# Fitting a nanobody to a surface of mixed charge and hydrophobicity

How do you grip a surface where oily side chains sit among charged ones? Covering a hydrophobic group is usually favorable, but taking water away from a neighboring charge has a cost. That is the problem posed by our target, a putative 6-carboxy-5,6,7,8-tetrahydropterin synthase from Archaeoglobus fulgidus. Every structure and outcome here is computed rather than measured.

Here is the target: MEEEMIIGISTSFSAAHSIPGHKKCGKVHGHNFKVEVEISGKVKENGMVMDFFDLKRIVNEVVAKFDHTLLNEQIEIPTSENICLRIFSELAEKGLNVRRVRVAENEDKWAEIRR

And here is the starting nanobody: QVQLQESGGGLVQPGGSLRLSCAASGFNIEYFVMSWVRQAPGEGREWVSYIIIILDSTYYARSVKGRFTIARDNVKNTLYLLMDSLKSDDTAVYYCARSYTVPYKPEGYDHWGQGTQVTVSS

The two are predicted to dock like this:
Amino acid sequence: MEEEMIIGISTSFSAAHSIPGHKKCGKVHGHNFKVEVEISGKVKENGMVMDFFDLKRIVNEVVAKFDHTLLNEQIEIPTSENICLRIFSELAEKGLNVRRVRVAENEDKWAEIRR
Amino acid sequence: QVQLQESGGGLVQPGGSLRLSCAASGFNIEYFVMSWVRQAPGEGREWVSYIIIILDSTYYARSVKGRFTIARDNVKNTLYLLMDSLKSDDTAVYYCARSYTVPYKPEGYDHWGQGTQVTVSS
Repeated sequence: MEEEMIIGISTSFSAAHSIPGHKKCGKVHGHNFKVEVEISGKVKENGMVMDFFDLKRIVNEVVAKFDHTLLNEQIEIPTSENICLRIFSELAEKGLNVRRVRVAENEDKWAEIRR
Repeated sequence: QVQLQESGGGLVQPGGSLRLSCAASGFNIEYFVMSWVRQAPGEGREWVSYIIIILDSTYYARSVKGRFTIARDNVKNTLYLLMDSLKSDDTAVYYCARSYTVPYKPEGYDHWGQGTQVTVSS
């Protein structure tokens, strides 16, 4: 049985959010969110699953709508979990076989979908 | 074009069972949060159940937990609600809804079906 290769890239966006009702995070504040994405596929005749330039372009198209925005205008409760779900869904809609999405608001705090 | 079409509603006696279906087209349900929401006559919409399909994670409103089961068939691109031990309070129009994130308010759903009527009466 032939196994698929996993490839990944990272990118970031800067945005503000508030978490309604939360003791510490209820006020608007900003983060530089790091986004990690992994996809799977077969290695093609050119030696690639997918060109990394193309993968990064597609991922950046999805995250660009969040950059320099107040996330609450697009996501009702913009926790790292919900941002992660949103990015996962949008990347899958663009045809990627998405295996992992990780959204980190800083080095210490992150959410991840892995399948 | 995103479409959601509910079916399977009807008239049933208290204690009875129904299975609702929601056929989706124009998108793959696997990549979304899919929900059932109901609206009784003269009332607001009440969240019933949701599933984060890629994670196979289900959640239920307290009023239906243990009686209703949300399920899906990814091949048929169809969401289900299996309703058992029905009560008169379950009488409502039942809607299938899609969202990108876990729904907290009705505004968090980006697409709705037309609804199917469930009536529980003797």

Numbering runs sequentially along each chain, without an antibody scheme. In the starting model, the binder's CDR1 and CDR3 lie against a target helix that includes N82 through E93. CDR2 meets target L85, F88 and R115, and CDR3 also reaches the loop carrying E76 and I77. Each step makes substitutions in the best design so far, which we call the baseline.

## 1. I54L/Y104R

We begin with I54L/Y104R. In CDR2, I54 rests against target F88 and R115, while Y104 in CDR3 covers target I77. The pair is predicted to be harmless but no improvement, so the baseline stays. L54 keeps only F88. R104 retains I77 and adds a backbone hydrogen bond to target E76, but binder V102 loses its bond to target N82. Gains and losses may cancel.

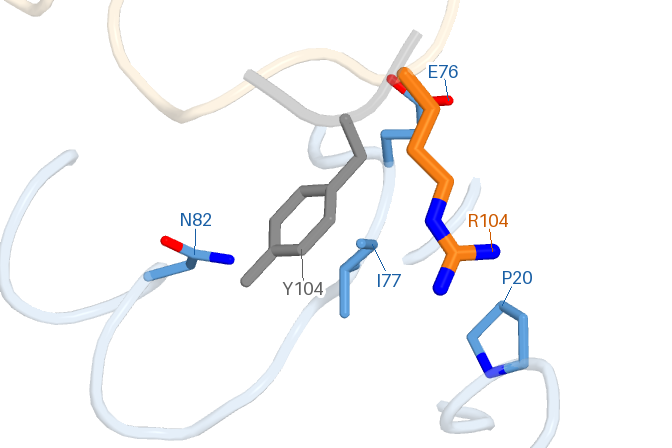
Y104R is shown near target P20, E76, I77 and N82, with the old side chain gray, the new one orange and the target blue. Only one of the repeated predictions is pictured each time, with dashes for its possible hydrogen bonds; the text follows the consensus of the predictions, so the two can differ.

## 2. Y31D/Y104I

Y31, in CDR1, lies on target F88 and A92 and makes a backbone hydrogen bond to S89. It becomes aspartate, while isoleucine replaces Y104 over target I77. The predicted effect is negative. No reliable pose emerges, so we cannot tell which lost ring matters.

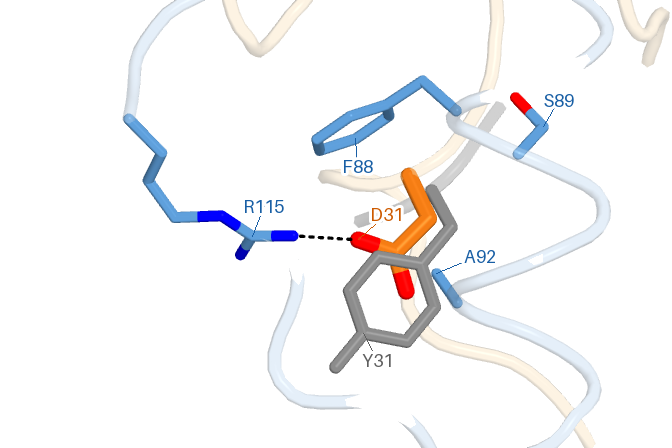
Y31D is shown with target F88, S89, A92 and R115.

## 3. Y100E/K105T

Both substitutions fall in CDR3. Y100 spans target R86, S89 and E90 and hydrogen-bonds to E93, while K105 leans on target E76 and makes a backbone bond to it. This variant underperforms in silico, and its placement is uncertain. A glutamate near E90 and E93 could be repelled, and threonine removes a positive charge beside E76.

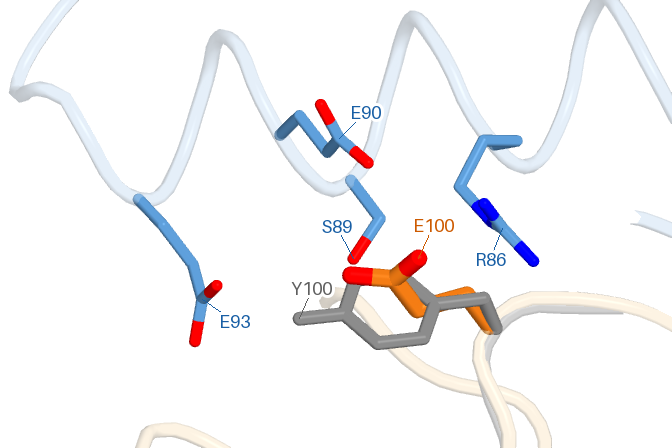
Y100E appears beside target R86, S89, E90 and E93.

## 4. E30W/K105R

Now tryptophan replaces CDR1's E30, which only grazes target R115, and arginine replaces K105 beside target E76. The combination is expected to reduce affinity. There is no dependable pose to explain why, but keeping a positive charge at 105 evidently does not protect this pair.

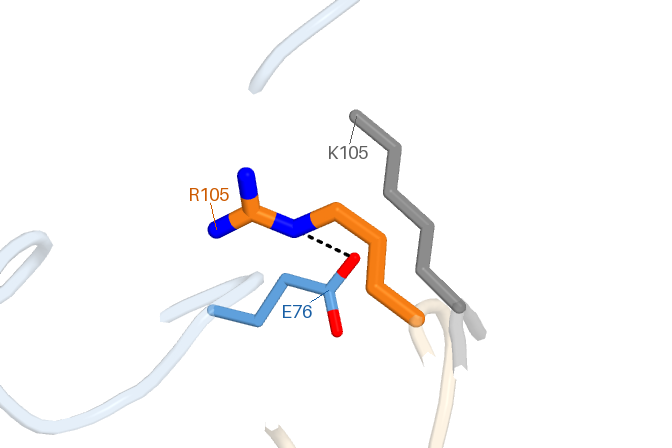
K105R is drawn with target E76.

## 5. F32N/K105S/G108H

F32 in CDR1 rests on target E93. In CDR3, K105 contacts target E76, which G108 just brushes. Changing all three is predicted to be harmful, and the model finds no convincing arrangement. Shortening the side chains at 32 and 105 may cost packing, and histidine lacks glycine's backbone freedom.

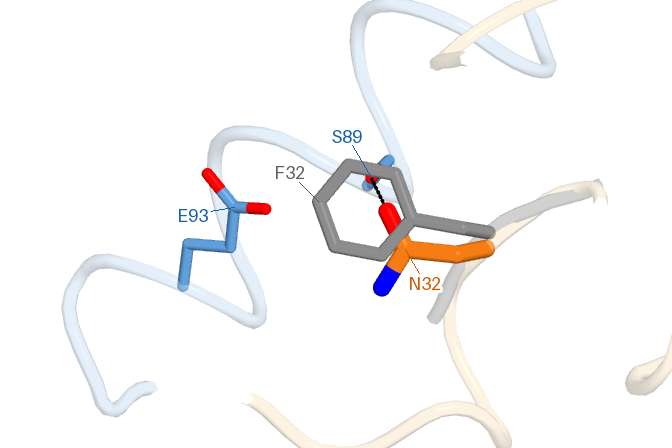
F32N is shown alongside target S89 and E93.

## 6. Y31D/I54L

Here two familiar substitutions meet, replacing Y31 and I54, which both touch target F88. The predicted effect is neutral, and we keep the starting design.

D31 gives up F88, keeps S89 and A92, and forms a salt bridge with target R115. L54 touches target F88, I113 and R115. Elsewhere, binder F32 loses its contact and K105 its backbone bond, perhaps offsetting the gains. Since aspartate can fit at 31, suspicion for step 2 shifts toward Y104I.

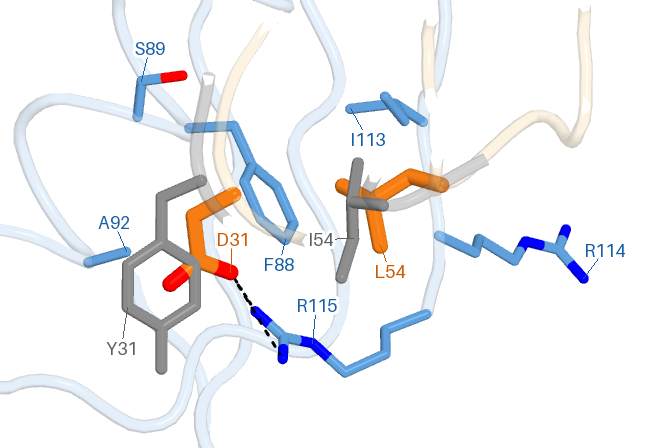
Y31D/I54L is shown among target F88, S89, A92, I113 and R115.

## 7. F32N/T101S

Next we remove the F32 ring from target E93 and trim a methyl group from CDR3's T101, which touches target N82. The design underperforms in silico, with no trustworthy pose. Both variants containing F32N have fared poorly, which suggests the ring is useful, although neither isolates it.

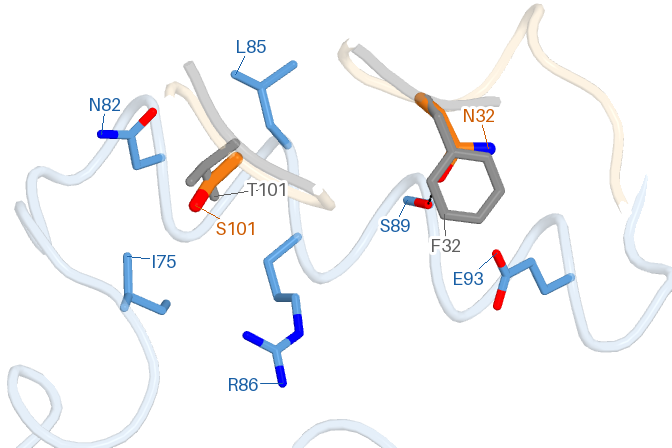
F32N/T101S appears with target I75, N82, L85, R86, S89 and E93.

## 8. Y31D/T101D

Aspartate now replaces both Y31, over target F88 and A92, and T101, against target N82. The predicted effect is positive, and this becomes the baseline.

D31 pairs with target R115 and D101 with target R86. Binder Y100 gains a backbone bond to target S89, while V102 loses its bond to N82. Matching carboxylates to arginines plausibly explains the gain. Y31D brings no net benefit in step 6, so T101D or the combination may be responsible.

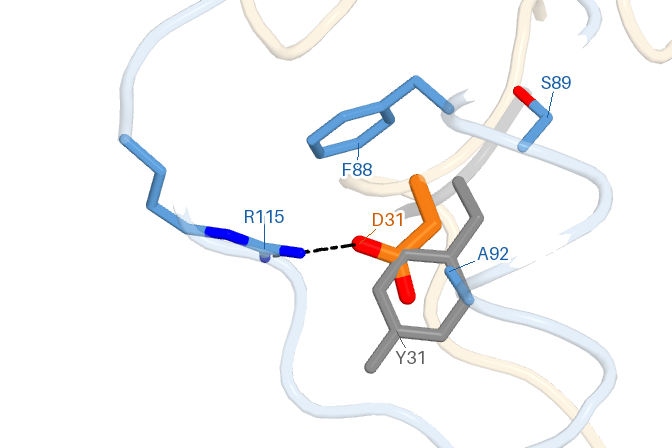
Y31D is drawn against target F88, S89, A92 and R115.

## 9. I52L/D101W

I52 in CDR2 sits on target L85, and D101 holds the salt bridge to target R86. Substituting leucine and tryptophan is expected to reduce affinity sharply. The binder cannot be placed with confidence. Exchanging a small charged group for a bulky ring is a likely cause, though altered branching at 52 could contribute.

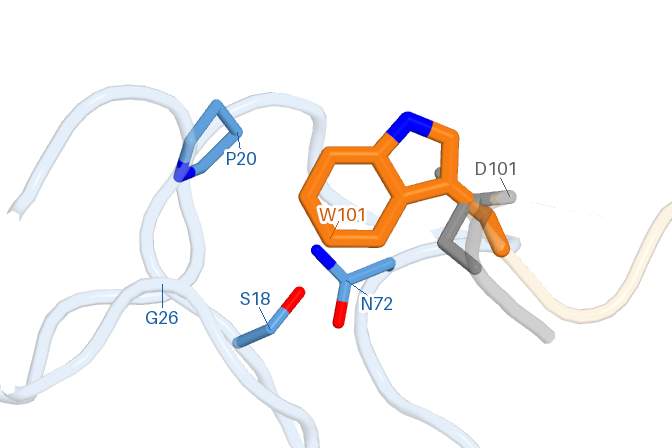
D101W is shown near target S18, P20, G26 and N72, with the unsubstituted binder overlaid on the variant's pose.

## 10. D31E/F32H

In CDR1, we lengthen D31, the partner of target R115, and put histidine in place of F32, which now touches target S89 and E93. The predicted effect is strongly negative, and no credible pose results. Glutamate may misplace the charge, or the more polar histidine may pack poorly against the helix.

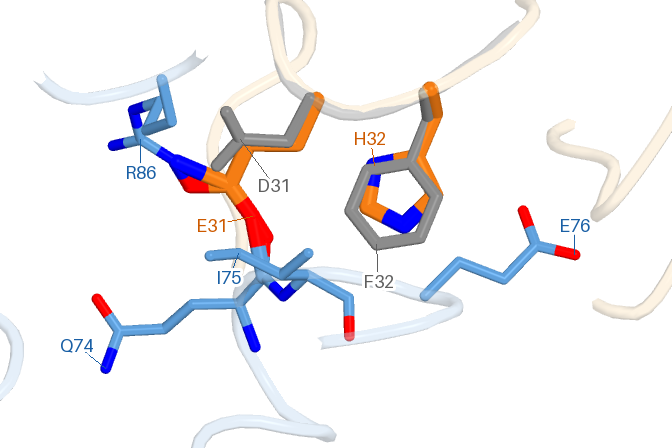
D31E/F32H appears near target Q74, I75, E76 and R86, with the unsubstituted binder overlaid on the variant's pose.

## 11. D31N/Y104F

This step neutralizes D31, opposite target R115, and removes the hydroxyl from Y104, which lies on target E76 and I77. Together they are predicted to be harmful.

N31 keeps S89 and A92 but loses the salt bridge, while F104 preserves the ring's contacts. Binder R98 also loses a salt bridge to target E93, and F32 and Y100 loosen their hold on S89. New backbone bonds to target E76 and N82 apparently fail to compensate.

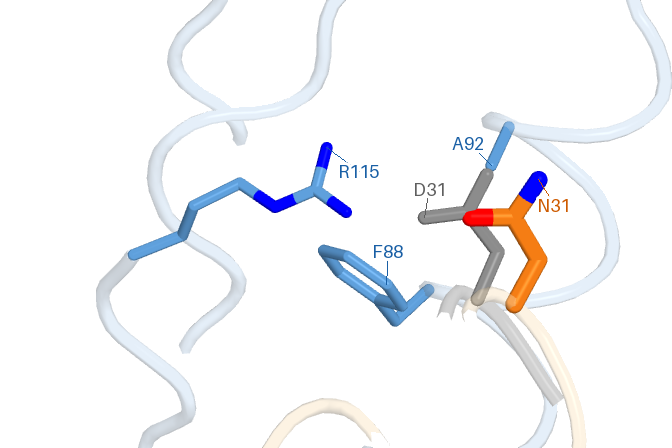
D31N is shown with target F88, A92 and R115.

## 12. D31Y/D101T/Y104F

We return the aspartates facing target R115 and R86 to their starting identities, and again put phenylalanine at 104, over target E76 and I77. This underperforms the baseline in silico. Y31 regains F88 and hydrogen-bonds to R115, T101 returns to N82, and F104 keeps I77. Losing both salt bridges is a reasonable explanation, but Y104F, shared with step 11, may carry its own cost.

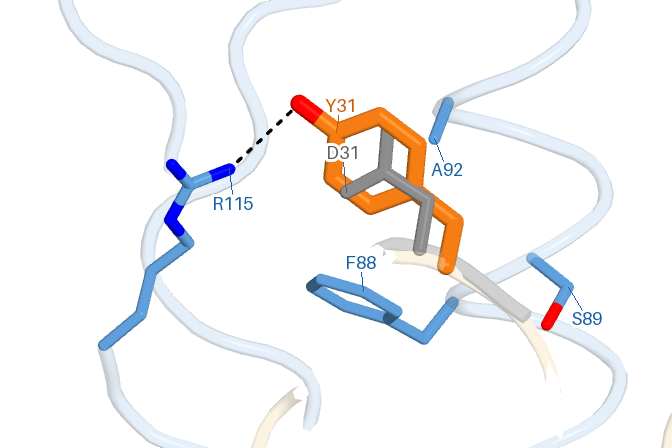
D31Y appears beside target F88, S89, A92 and R115.

## 13. Y100L/Y104P

Two CDR3 tyrosines change: Y100, stretched along the target helix from R86 to E93, and Y104, on target E76 and I77. The pair is predicted to be very harmful, leaving the pose unresolved. Proline at 104 removes both a ring and a backbone NH, which could disrupt the loop contact. Leucine's share is unknown.

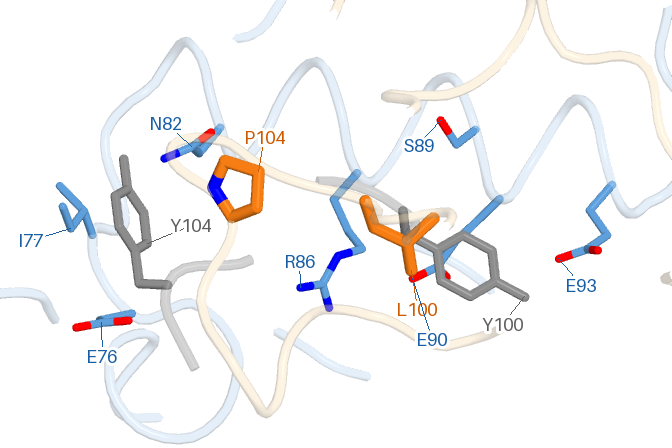
Y100L/Y104P is drawn with target E76, I77, N82, R86, S89, E90 and E93.

## 14. Y100P/D101T/P103V

Proline now replaces Y100, with its hydrogen bonds to target S89 and E93. Threonine replaces D101, the partner of target R86, and valine replaces P103, which has no consistent contact. The variant outperforms the baseline in silico, and we carry all three forward.

P100 touches just R86, T101 nestles against target I75, N82 and R86, and V103 meets E76. Binder V102 and Y104 gain backbone bonds to N82 and E76, respectively. Moving the proline may shape CDR3 to make those bonds, outweighing the lost side-chain interactions, but no single substitution can claim the credit.

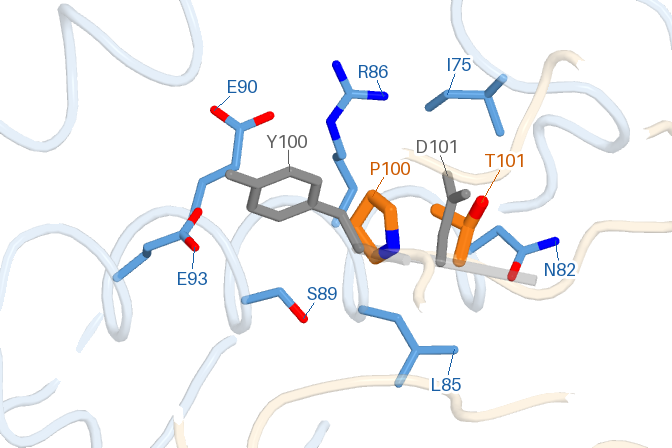
Y100P/D101T is shown among target I75, N82, L85, R86, S89, E90 and E93.

## 15. R98K/V102Y

Staying in CDR3, we change R98, which forms a salt bridge with target E93, and V102, whose backbone bonds to target N82. This is expected to reduce affinity greatly, and the model settles on no reliable interface. Tyrosine might crowd the loop, or lysine might fail to reproduce arginine's reach and geometry.

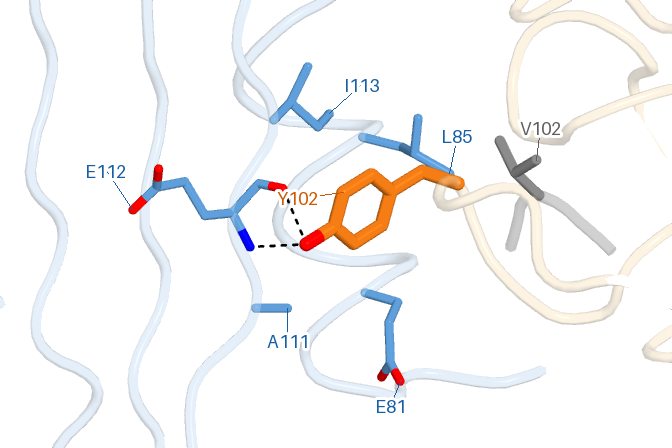
V102Y appears near target E81, L85, A111, E112 and I113, with the unsubstituted binder overlaid on the variant's pose.

## 16. D31N/I54V

D31, paired with target R115, becomes asparagine, while I54, on target F88, I113 and R115, shrinks to valine. The pair is predicted to be helpful and joins the baseline.

V54 keeps the same partners. N31 retains S89 and A92 and trades the salt bridge for packing and a hydrogen bond with target E93, which loses its bridge to binder R98. Unlike aspartate, an amide can donate a hydrogen bond to glutamate. That bond is absent in step 11, so asparagine's value may depend on the remodelled CDR3 or the accompanying substitution.

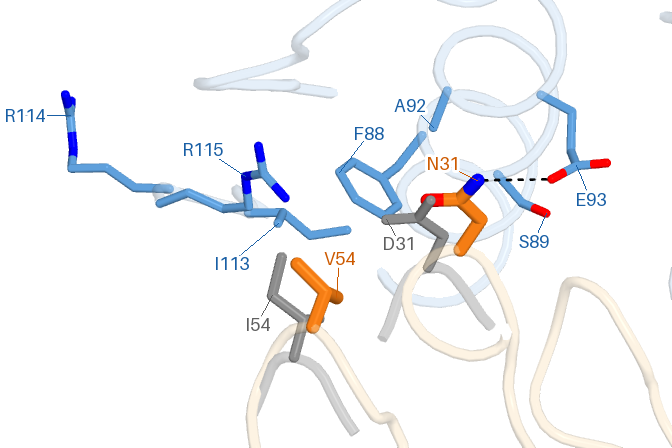
D31N/I54V is drawn with target F88, S89, A92, E93, I113 and R115.

## What this target wants

The best design comes from step 16. It carries Y31N/I54V/Y100P/P103V and far outperforms the start in silico, with a confidently predicted interface.

Its sequence is: QVQLQESGGGLVQPGGSLRLSCAASGFNIENFVMSWVRQAPGEGREWVSYIIIVLDSTYYARSVKGRFTIARDNVKNTLYLLMDSLKSDDTAVYYCARSPTVVYKPEGYDHWGQGTQVTVSS

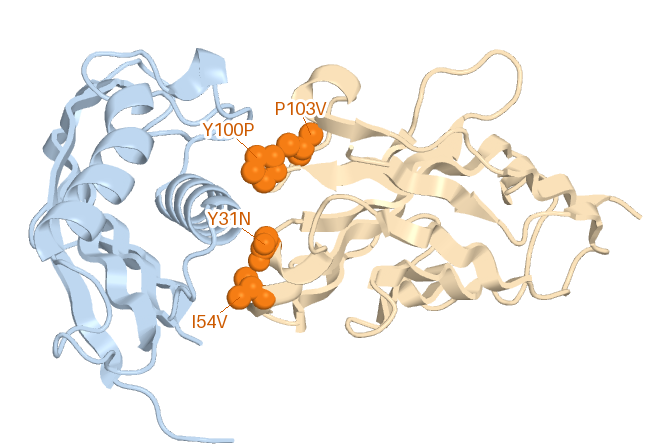
The final complex shows the target in pale blue and the binder in pale orange, with side chains that differ from the start as orange spheres.

The predictions favor aliphatic CDR2 side chains on the target's hydrophobic patch: I52 on L85, V54 on F88 and I113, and L55 on I113. In CDR1, they favor a short polar residue at 31 that keeps the backbone bond to target S89, with phenylalanine beside it on E93. Depending on context, aspartate at 31 can engage target R115, or asparagine can engage E93.

In CDR3, backbone fit appears to count for more than collecting salt bridges. The favored loop sets P100 and T101 against target R86, with backbone bonds from V102 to target N82 and from Y104 and K105 to target E76. Tyrosine at 104 also covers target I77, although arginine is tolerated there in one pairing.

The predictions argue against large rings at binder positions 101 and 102, isoleucine or proline at 104, and replacing F32 or K105. Even conservative changes such as I52L, D31E, R98K and Y104F deserve caution. Each of these warnings is an inference from substitutions made in combination.